# Substitutions in a nanobody directed at a ribbon-helix-helix protein

Target, a ribbon-helix-helix domain-containing protein (possibly one domain of it): MTIERVQTGVRLEKRLVKVLKALAEHRDMSLGDLIEGIVLHAFEGQTPFSPATLETISQLKRIYGLELGAADSHRLTEKEGG

Starting binder, a nanobody (VHH): QVQLQESGGGLVQAGGSLRLSCAAAGRLSDVTDMGWFRQAPGKEREFVGTMVLSSGNTYYADSVKGRFIISRDNAKNTVYLQMNSLKPEDTAVYYCAAYTEYKGRPGVYYYWGQGTQVTVSS

This is the structural model for those sequences.
């Protein structure tokens, strides 16, 4: 399938970004492909990950100190100045 | 490709036990989990339970938790479903599933066995 992509900037919590990049490396995919895969599965109410990969994500969260869960979304405050 | 062969189904009285087996063959290097689904007549196929092969951890649907136990035989590439305290509502065709994930591709792909009938009489 041929598609058109655009580049856009976002600001994300720093430990979340570390976990995403590590997972992308583990799965041999670009960060963009991983994010697209996650979002498209979420749009259809489907999981993009097996239970094995979810265990890997839990390990990566521990390694990088990511304690945020889904319940924390919309409750985050960014530090002033970035 | 992954090939799955279930066995051990049959007729059993309510309160009884039955053990299903699922032997796996083929290209197993991409298989991350092995588990069980079931489908009763006129219903959608539903998750029963699974084992993460790398850790040995197991996960179950609430309807079977505490009654069903998944185990494996490392030497035979075989996963088992021990079904205890069976109820008539457990009557279904039970399918073995192999979960696969591929490098560079998001998503989970499933290989399925042909299914084995379990009938629980009252």

The site spans helices and loops between target His26 and Glu55. The binder's CDR3 loop runs along target His26 to Asp28 and Pro48 to Ser50, CDR1 meets Ser50 to Ala52, and CDR2 gathers around Glu55. Numbering is sequential along each chain and follows no antibody scheme.

All structures and binding effects here are computed predictions, and none is an experimental finding. Each variant is built on and compared with the incumbent, the best design so far.

## Val52Leu

Once Val52Leu is in the sequence, predicted affinity is far lower. Binder Val52, in CDR2, rests against target Pro51, Ala52 and Glu55, whereas the leucine variant has no reliable pose. Leucine is also hydrophobic but reaches farther, so it may fit this surface poorly. The starting design remains the incumbent.

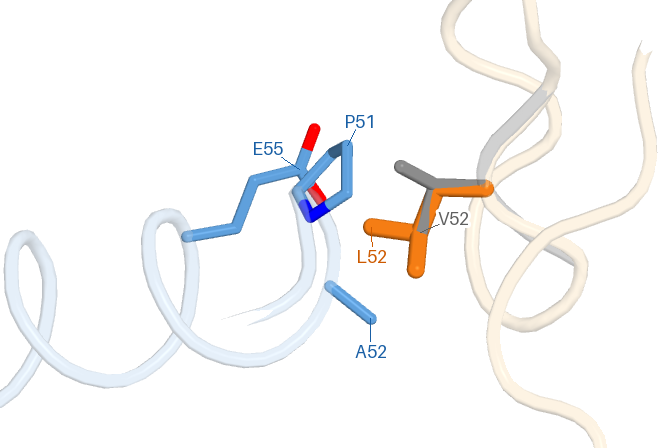
Val52Leu is overlaid on the incumbent's pose beside target Pro51, Ala52 and Glu55, with the old side chain gray, the new one orange and target residues blue. Dashes in these pictures mark polar contacts in a single prediction; some don't hold up in repeat predictions, and the text doesn't count them.

## Thr32Gln/Tyr99Val

In the modelled complex, Thr32Gln/Tyr99Val is an affinity-reducing change. Binder Thr32 in CDR1 hydrogen-bonds to target Ser50, and binder Tyr99 in CDR3 lies against target Pro51. The variant cannot be placed with confidence and is dropped. Valine may cover the proline less well than an aromatic ring does, but the two effects are not separated.

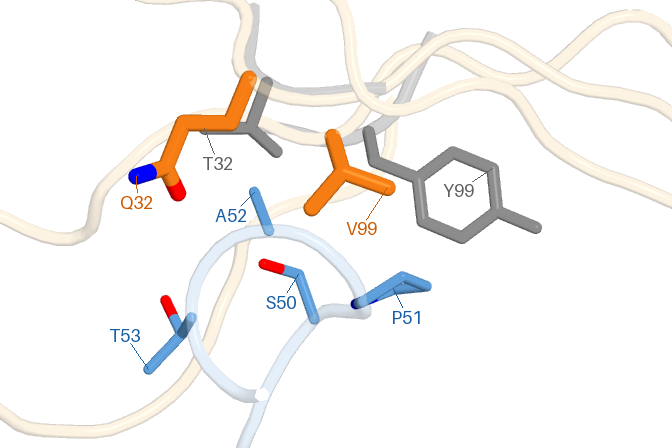
Thr32Gln/Tyr99Val is shown with target Ser50, Pro51 and Ala52.

## Thr50Phe/Tyr59Arg/Gly104Leu/Gly107Asn

The predictions suggest that Thr50Phe/Tyr59Arg/Gly104Leu/Gly107Asn binds far less strongly than the incumbent. In the binder's CDR2, Thr50 grazes target Pro51 and Tyr59 hydrogen-bonds to target Glu55. In CDR3, Gly104 and Gly107 bond backbone to backbone with target Arg27 and Pro48, respectively. No dependable pose emerges to show which substitution does the damage, and none is kept.

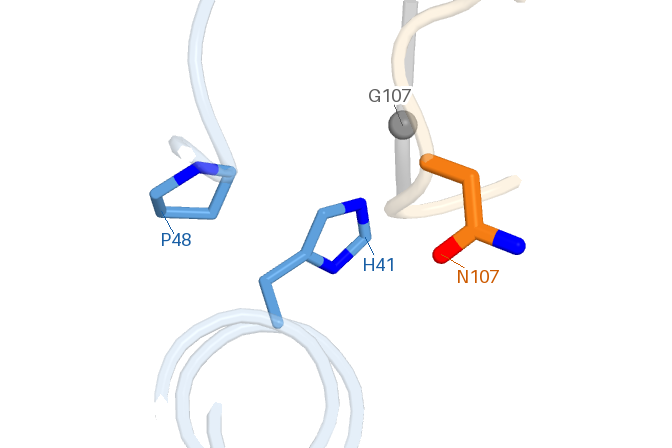
Gly107Asn is shown with target His41 and Pro48.

## Val52Tyr

As long as Val52Tyr is included, the binder is expected to fall far short of the incumbent. Valine's packing against target Pro51, Ala52 and Glu55 gives way to an uncertain placement. Together with the leucine result, this suggests little room for a larger side chain, and valine stays.

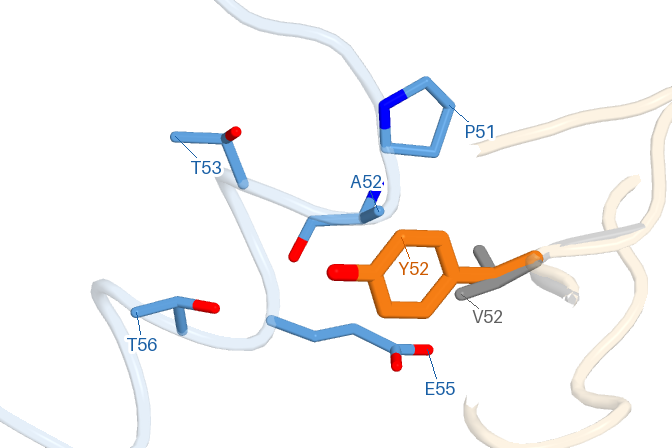
Val52Tyr is overlaid on the incumbent's pose near target Pro51, Ala52 and Glu55.

## Ser55Asp

With Ser55Asp in the sequence, predicted affinity is lower. Binder Ser55 in CDR2 hydrogen-bonds to target Glu55. Aspartate would replace that hydroxyl donor with a negative charge beside another carboxylate. Repulsion is a plausible cause, although the variant lacks a trustworthy pose. Serine is retained.

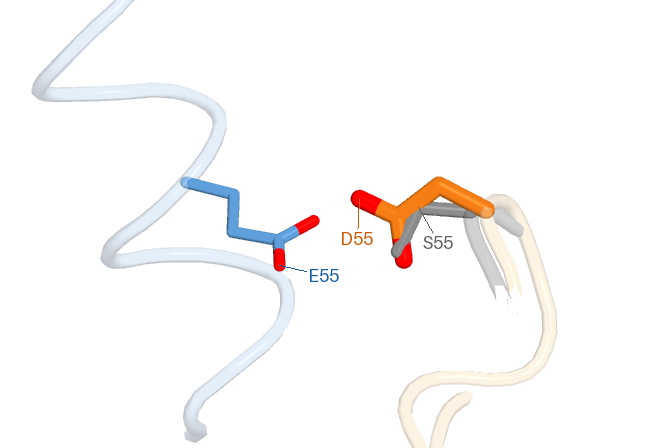
Ser55Asp is overlaid on the incumbent's pose beside target Glu55.

## Lys103Leu/Pro106Asn/Gly107Tyr/Val108Met

For the computed complex, Lys103Leu/Pro106Asn/Gly107Tyr/Val108Met is a strongly affinity-reducing change. Binder Lys103 hydrogen-bonds to the backbone of target His26 and leans on Arg27 and Asp28. Further along CDR3, Pro106 touches target Gly37, Gly107 bonds to target Pro48, and Val108 covers target Phe49 and Ser50. Altering so much of the loop may disturb its fit, but the new contacts are unresolved. The incumbent stands.

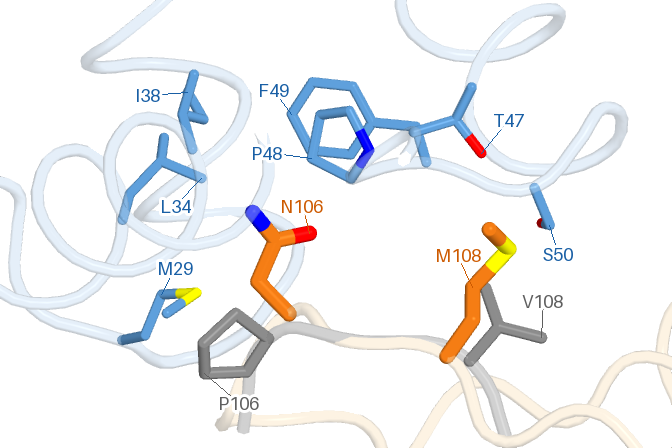
Val108Met and Pro106Asn are shown with target Met29, Leu34, Pro48, Phe49 and Ser50.

## Glu101Phe/Gly107Thr

Glu101Phe/Gly107Thr appears, in the predictions, to bind much less strongly than the incumbent. Binder Glu101 in CDR3 forms a salt bridge with target Arg27 and hydrogen-bonds to target Ser50 and Thr53. A phenylalanine side chain can do neither, and threonine may strain the backbone where binder Gly107 meets target Pro48. Either could explain the result for this variant, which has no settled pose and is discarded.

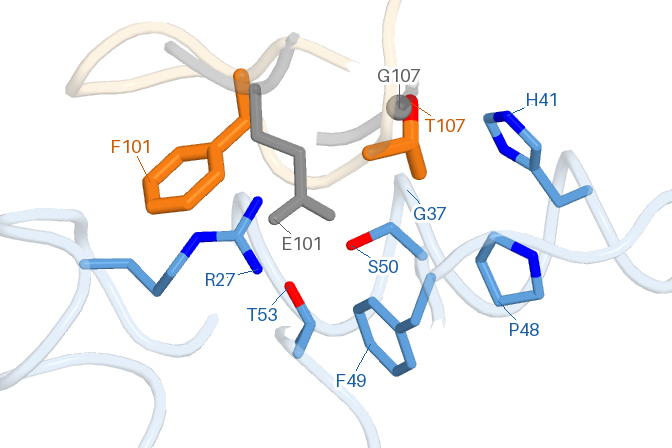
Glu101Phe/Gly107Thr is shown with target Arg27, Pro48, Ser50 and Thr53.

## Glu101Arg/Gly104Tyr

With Glu101Arg/Gly104Tyr included, the binder is predicted to underperform the incumbent by a wide margin. Arginine reverses the charge that pairs with target Arg27, while tyrosine adds bulk where binder Gly104 bonds to that residue's backbone. Charge repulsion is a reasonable inference, but the pose is unreliable and neither substitution is isolated. Neither is carried forward.

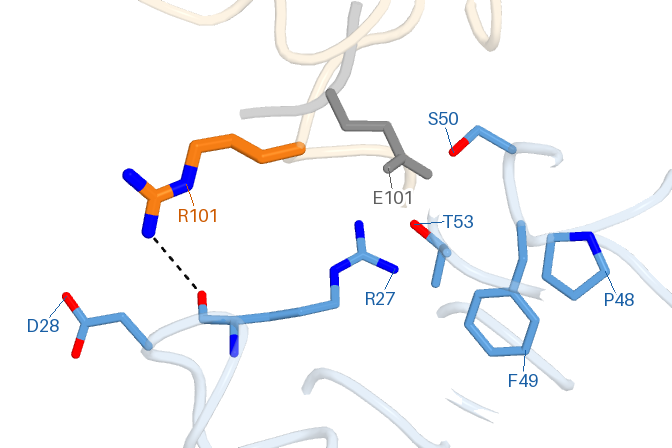
Glu101Arg is shown with target Arg27, Asp28, Ser50 and Thr53.

## Tyr59Lys/Glu101Gln/Gly104Tyr/Arg105Val

Once Tyr59Lys/Glu101Gln/Gly104Tyr/Arg105Val is in place, computed affinity is far lower. Binder Tyr59 engages target Glu55, while binder Glu101 and the backbones of Gly104 and Arg105 hold target Arg27. Glutamine keeps roughly the shape of glutamate but cannot form its salt bridge, which may contribute. The variant's own contacts cannot be assigned, and it is set aside.

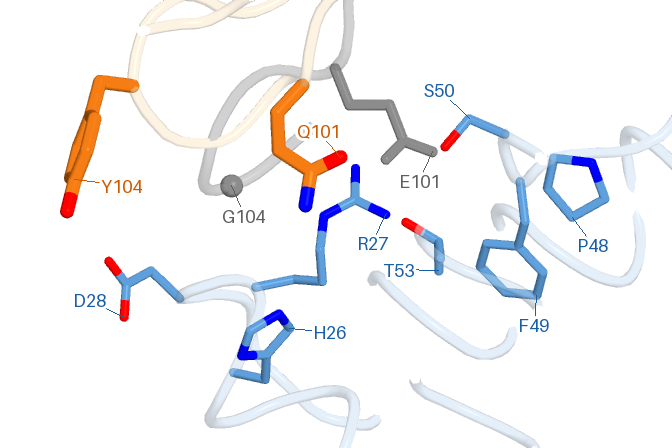
Glu101Gln and Gly104Tyr are overlaid on the incumbent's pose near target Arg27, Asp28, Ser50 and Thr53.

## Asn57Tyr/Val108Gln

In the modelled complex, Asn57Tyr/Val108Gln reduces affinity sharply. Binder Asn57 in CDR2 touches and hydrogen-bonds to target Glu55, and binder Val108 sits against target Phe49 and Ser50. Tyrosine may be too large for the first site, or glutamine too polar for the second, but there is no credible pose to check. The incumbent is unchanged.

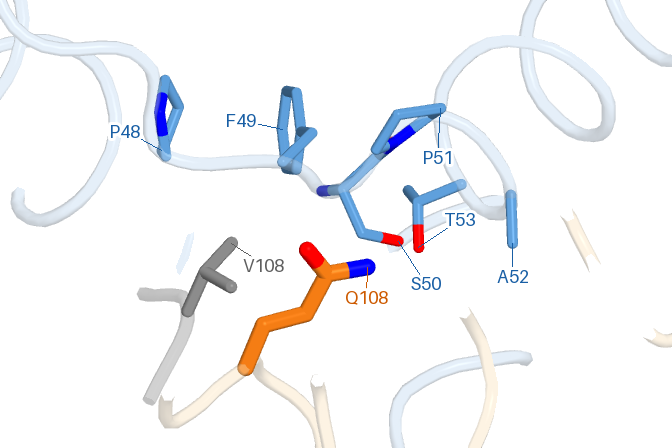
Val108Gln is overlaid on the incumbent's pose near target Phe49, Ser50 and Pro51.

## Tyr59Phe/Tyr99Phe

The predictions indicate that Tyr59Phe/Tyr99Phe binds less strongly than the incumbent. Both binder rings remain but lose their hydroxyls. Tyr59 hydrogen-bonds to target Glu55, whereas Tyr99 packs against target Pro51, so the lost bond is a possible cause. The paired change and uncertain pose leave this unproven. Both tyrosines stay.

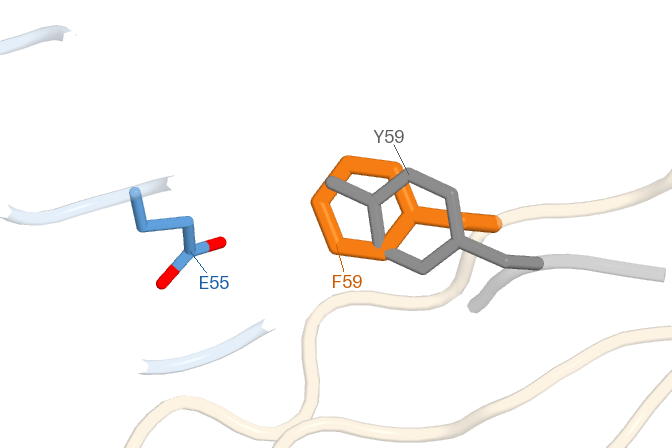
Tyr59Phe is shown with target Glu55.

## Lys103Tyr/Pro106Asp

As long as it carries Lys103Tyr/Pro106Asp, the binder is expected to trail far behind the incumbent. The variant removes a positive charge beside target Arg27 and Asp28 and puts a carboxylate where proline meets target Gly37. It is not confidently positioned, but both the lost attraction to Asp28 and the cost of burying a charge could matter. It is not retained.

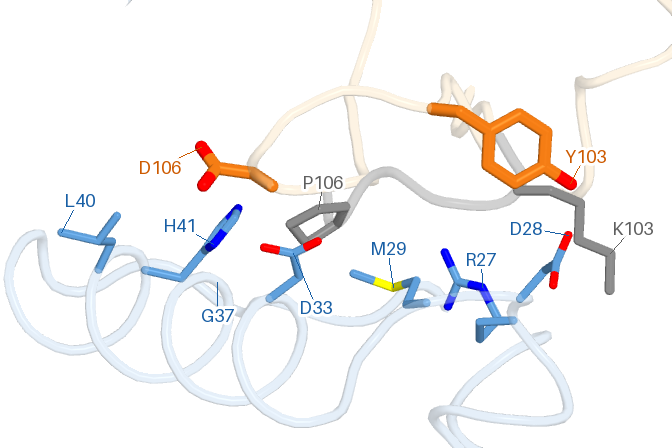
Lys103Tyr/Pro106Asp is shown with target Arg27, Asp28, Met29, Gly37 and His41.

## Val52Ala/Lys103Asp

With Val52Ala/Lys103Asp in the sequence, predicted affinity is much lower. Alanine offers less surface than valine to target Pro51, Ala52 and Glu55, and aspartate would bring a like charge toward target Asp28. Both are plausible penalties, though the binding geometry is undetermined. The starting design is still the incumbent.

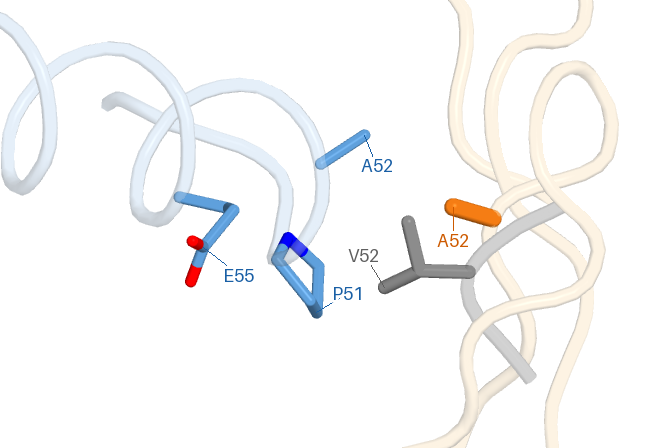
Val52Ala is shown with target Pro51, Ala52 and Glu55.

## Thr32Leu/Asp33Val/Tyr59Phe/Tyr102Gln

For the computed complex, Thr32Leu/Asp33Val/Tyr59Phe/Tyr102Gln is a strongly affinity-reducing change. Binder Thr32 and Asp33 hydrogen-bond to target Ser50, with Asp33 also reaching target Pro51 and the Ala52 backbone. Binder Tyr59 bonds to target Glu55, and the backbone of binder Tyr102 to target Arg27. The Tyr59 hydroxyl is again missing, but without a firm pose the loss cannot be apportioned. The variant is dropped.

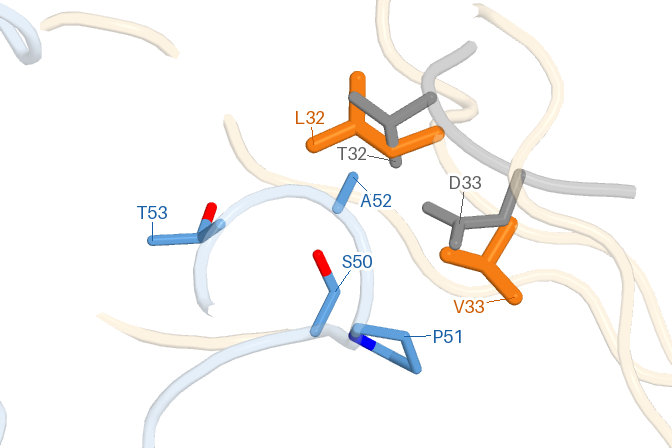
Asp33Val and Thr32Leu are shown with target Ser50, Pro51 and Ala52.

## Lys103Arg/Gly104Arg

It appears from the predictions that Lys103Arg/Gly104Arg binds more strongly than the incumbent. Binder Arg104 packs against target Asp28 and forms a salt bridge with it, replacing glycine's backbone bond to target Arg27. Binder Arg103 makes no persistent contact, although lysine reached target His26, Arg27 and Asp28.

Elsewhere, binder Thr50 settles against target Pro51, and binder Glu101 stops packing against target Arg27. Binder Arg105 loses its backbone bond to Arg27 and gains a salt bridge with target Asp33, while approaching the like charge of target Arg5. Better pairing with the target's acidic residues may outweigh the losses, though neither arginine is tested alone. This variant becomes the incumbent.

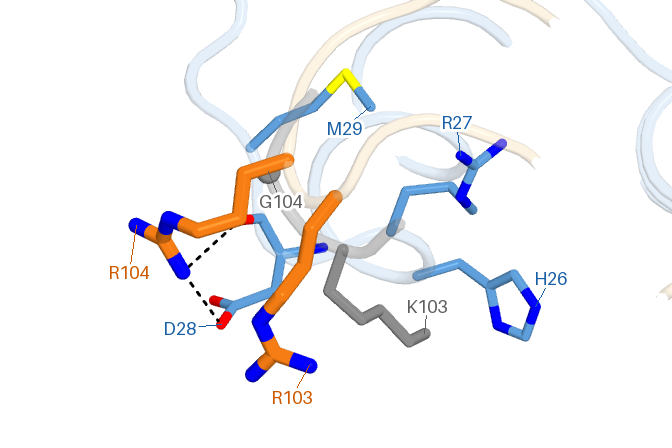
Lys103Arg/Gly104Arg is shown with target His26, Arg27, Asp28 and Met29.

## Pro106Val

With Pro106Val included, the binder is predicted to outbind the incumbent. In that design, binder Pro106 lies against target Met29, Leu34, Gly37, Pro48 and Phe49. Valine occupies the same largely hydrophobic patch, touching His41 in place of Phe49.

Binder Arg103 gains a salt bridge with target Asp28, and the backbones of binder Arg104 and Arg105 bond to target Arg27. Arg105 also leaves target Arg5 and Asp33. Removing the proline ring may let the loop adjust while preserving nonpolar packing. Val106 is carried forward with both new arginines.

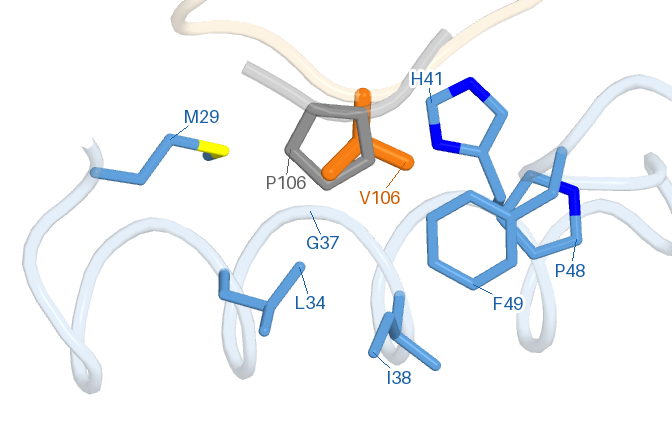
Pro106Val is shown with target Met29, Leu34, Gly37, His41, Pro48 and Phe49.

## Tyr102Asp/Val106Asn

Once Tyr102Asp/Val106Asn is in the sequence, expected affinity is far lower. Asparagine would put a polar amide in the patch around target Met29 and Leu34. Aspartate adds negative charge where binder Tyr102 bonds through its backbone to target Arg27, next to Asp28. Either may be unfavorable, and no convincing pose distinguishes them. The incumbent keeps Tyr102 and Val106.

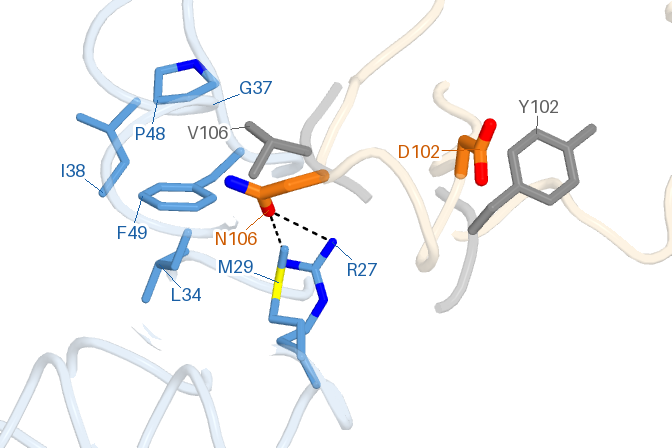
Tyr102Asp/Val106Asn is shown with target Arg27, Met29, Leu34, Gly37 and Pro48.

## Thr32Val/Asp33Ala/Thr100Ile/Tyr109Glu

In the modelled complex, Thr32Val/Asp33Ala/Thr100Ile/Tyr109Glu is an affinity-enhancing change. Binder Thr32 only brushes target Ser50 and Ala52 in the incumbent, whereas Val32 packs against Ala52. Binder Ala33 gives up aspartate's contacts with target Ser50, Pro51 and Ala52. CDR3 positions 100 and 109 have no lasting target contact before or after, and binder Glu101 regains its packing against target Arg27. These mixed changes do not clearly explain the gain, and the substitutions are kept as a group.

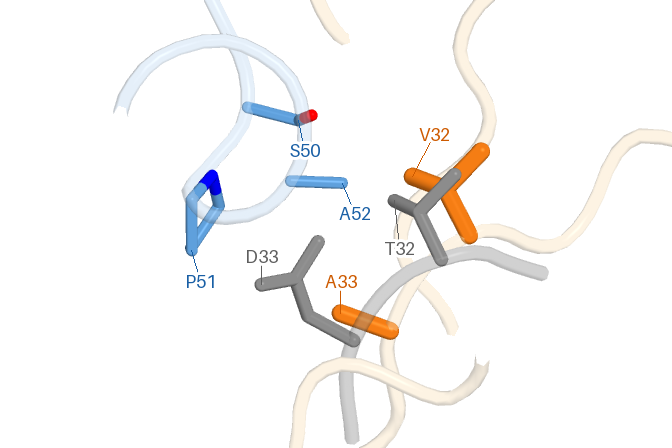
Asp33Ala and Thr32Val are shown with target Ser50, Pro51 and Ala52.

## The resulting design and the target's preferences

The best design carries Thr32Val/Asp33Ala/Thr100Ile/Lys103Arg/Gly104Arg/Pro106Val/Tyr109Glu. It is predicted to bind far better than the starting design, with a confidently modelled interface.

Final sequence: QVQLQESGGGLVQAGGSLRLSCAAAGRLSDVVAMGWFRQAPGKEREFVGTMVLSSGNTYYADSVKGRFIISRDNAKNTVYLQMNSLKPEDTAVYYCAAYIEYRRRVGVEYYWGQGTQVTVSS

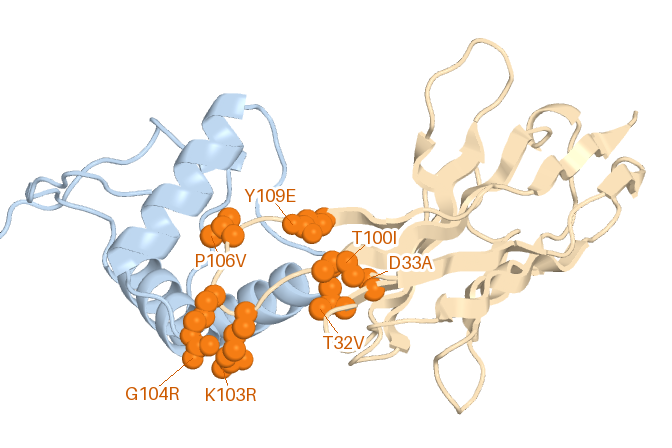
The whole final complex is shown with the target pale blue, the binder pale orange and side chains that differ from the start as orange spheres.

The predictions favor a CDR3 that complements the target's neighboring charges. Binder Glu101 pairs with target Arg27 and hydrogen-bonds to Ser50 and Thr53. Arginines at binder positions 103 and 104 face target Asp28, with Arg103 making the salt bridge in the final model. Compact nonpolar side chains suit position 106, against target Met29, Leu34, Gly37, His41, Pro48 and Phe49, and appear to suit position 108, against Phe49 and Ser50. Between them, binder Gly107 bonds to the target backbone.

Around target Pro51 and Ala52, the favored design places Val32, Thr50, Val52 and Tyr99. Target Glu55 is met by neutral hydrogen-bond donors, binder Ser55, Asn57 and Tyr59.

Single substitutions argue most directly against enlarging binder Val52 or placing an acid at binder position 55. On the less direct evidence of combined substitutions, the predictions also disfavor replacing Glu101 or Gly107, removing the Tyr59 hydroxyl or the positive charge at 103, and putting polar side chains at 106 or 108.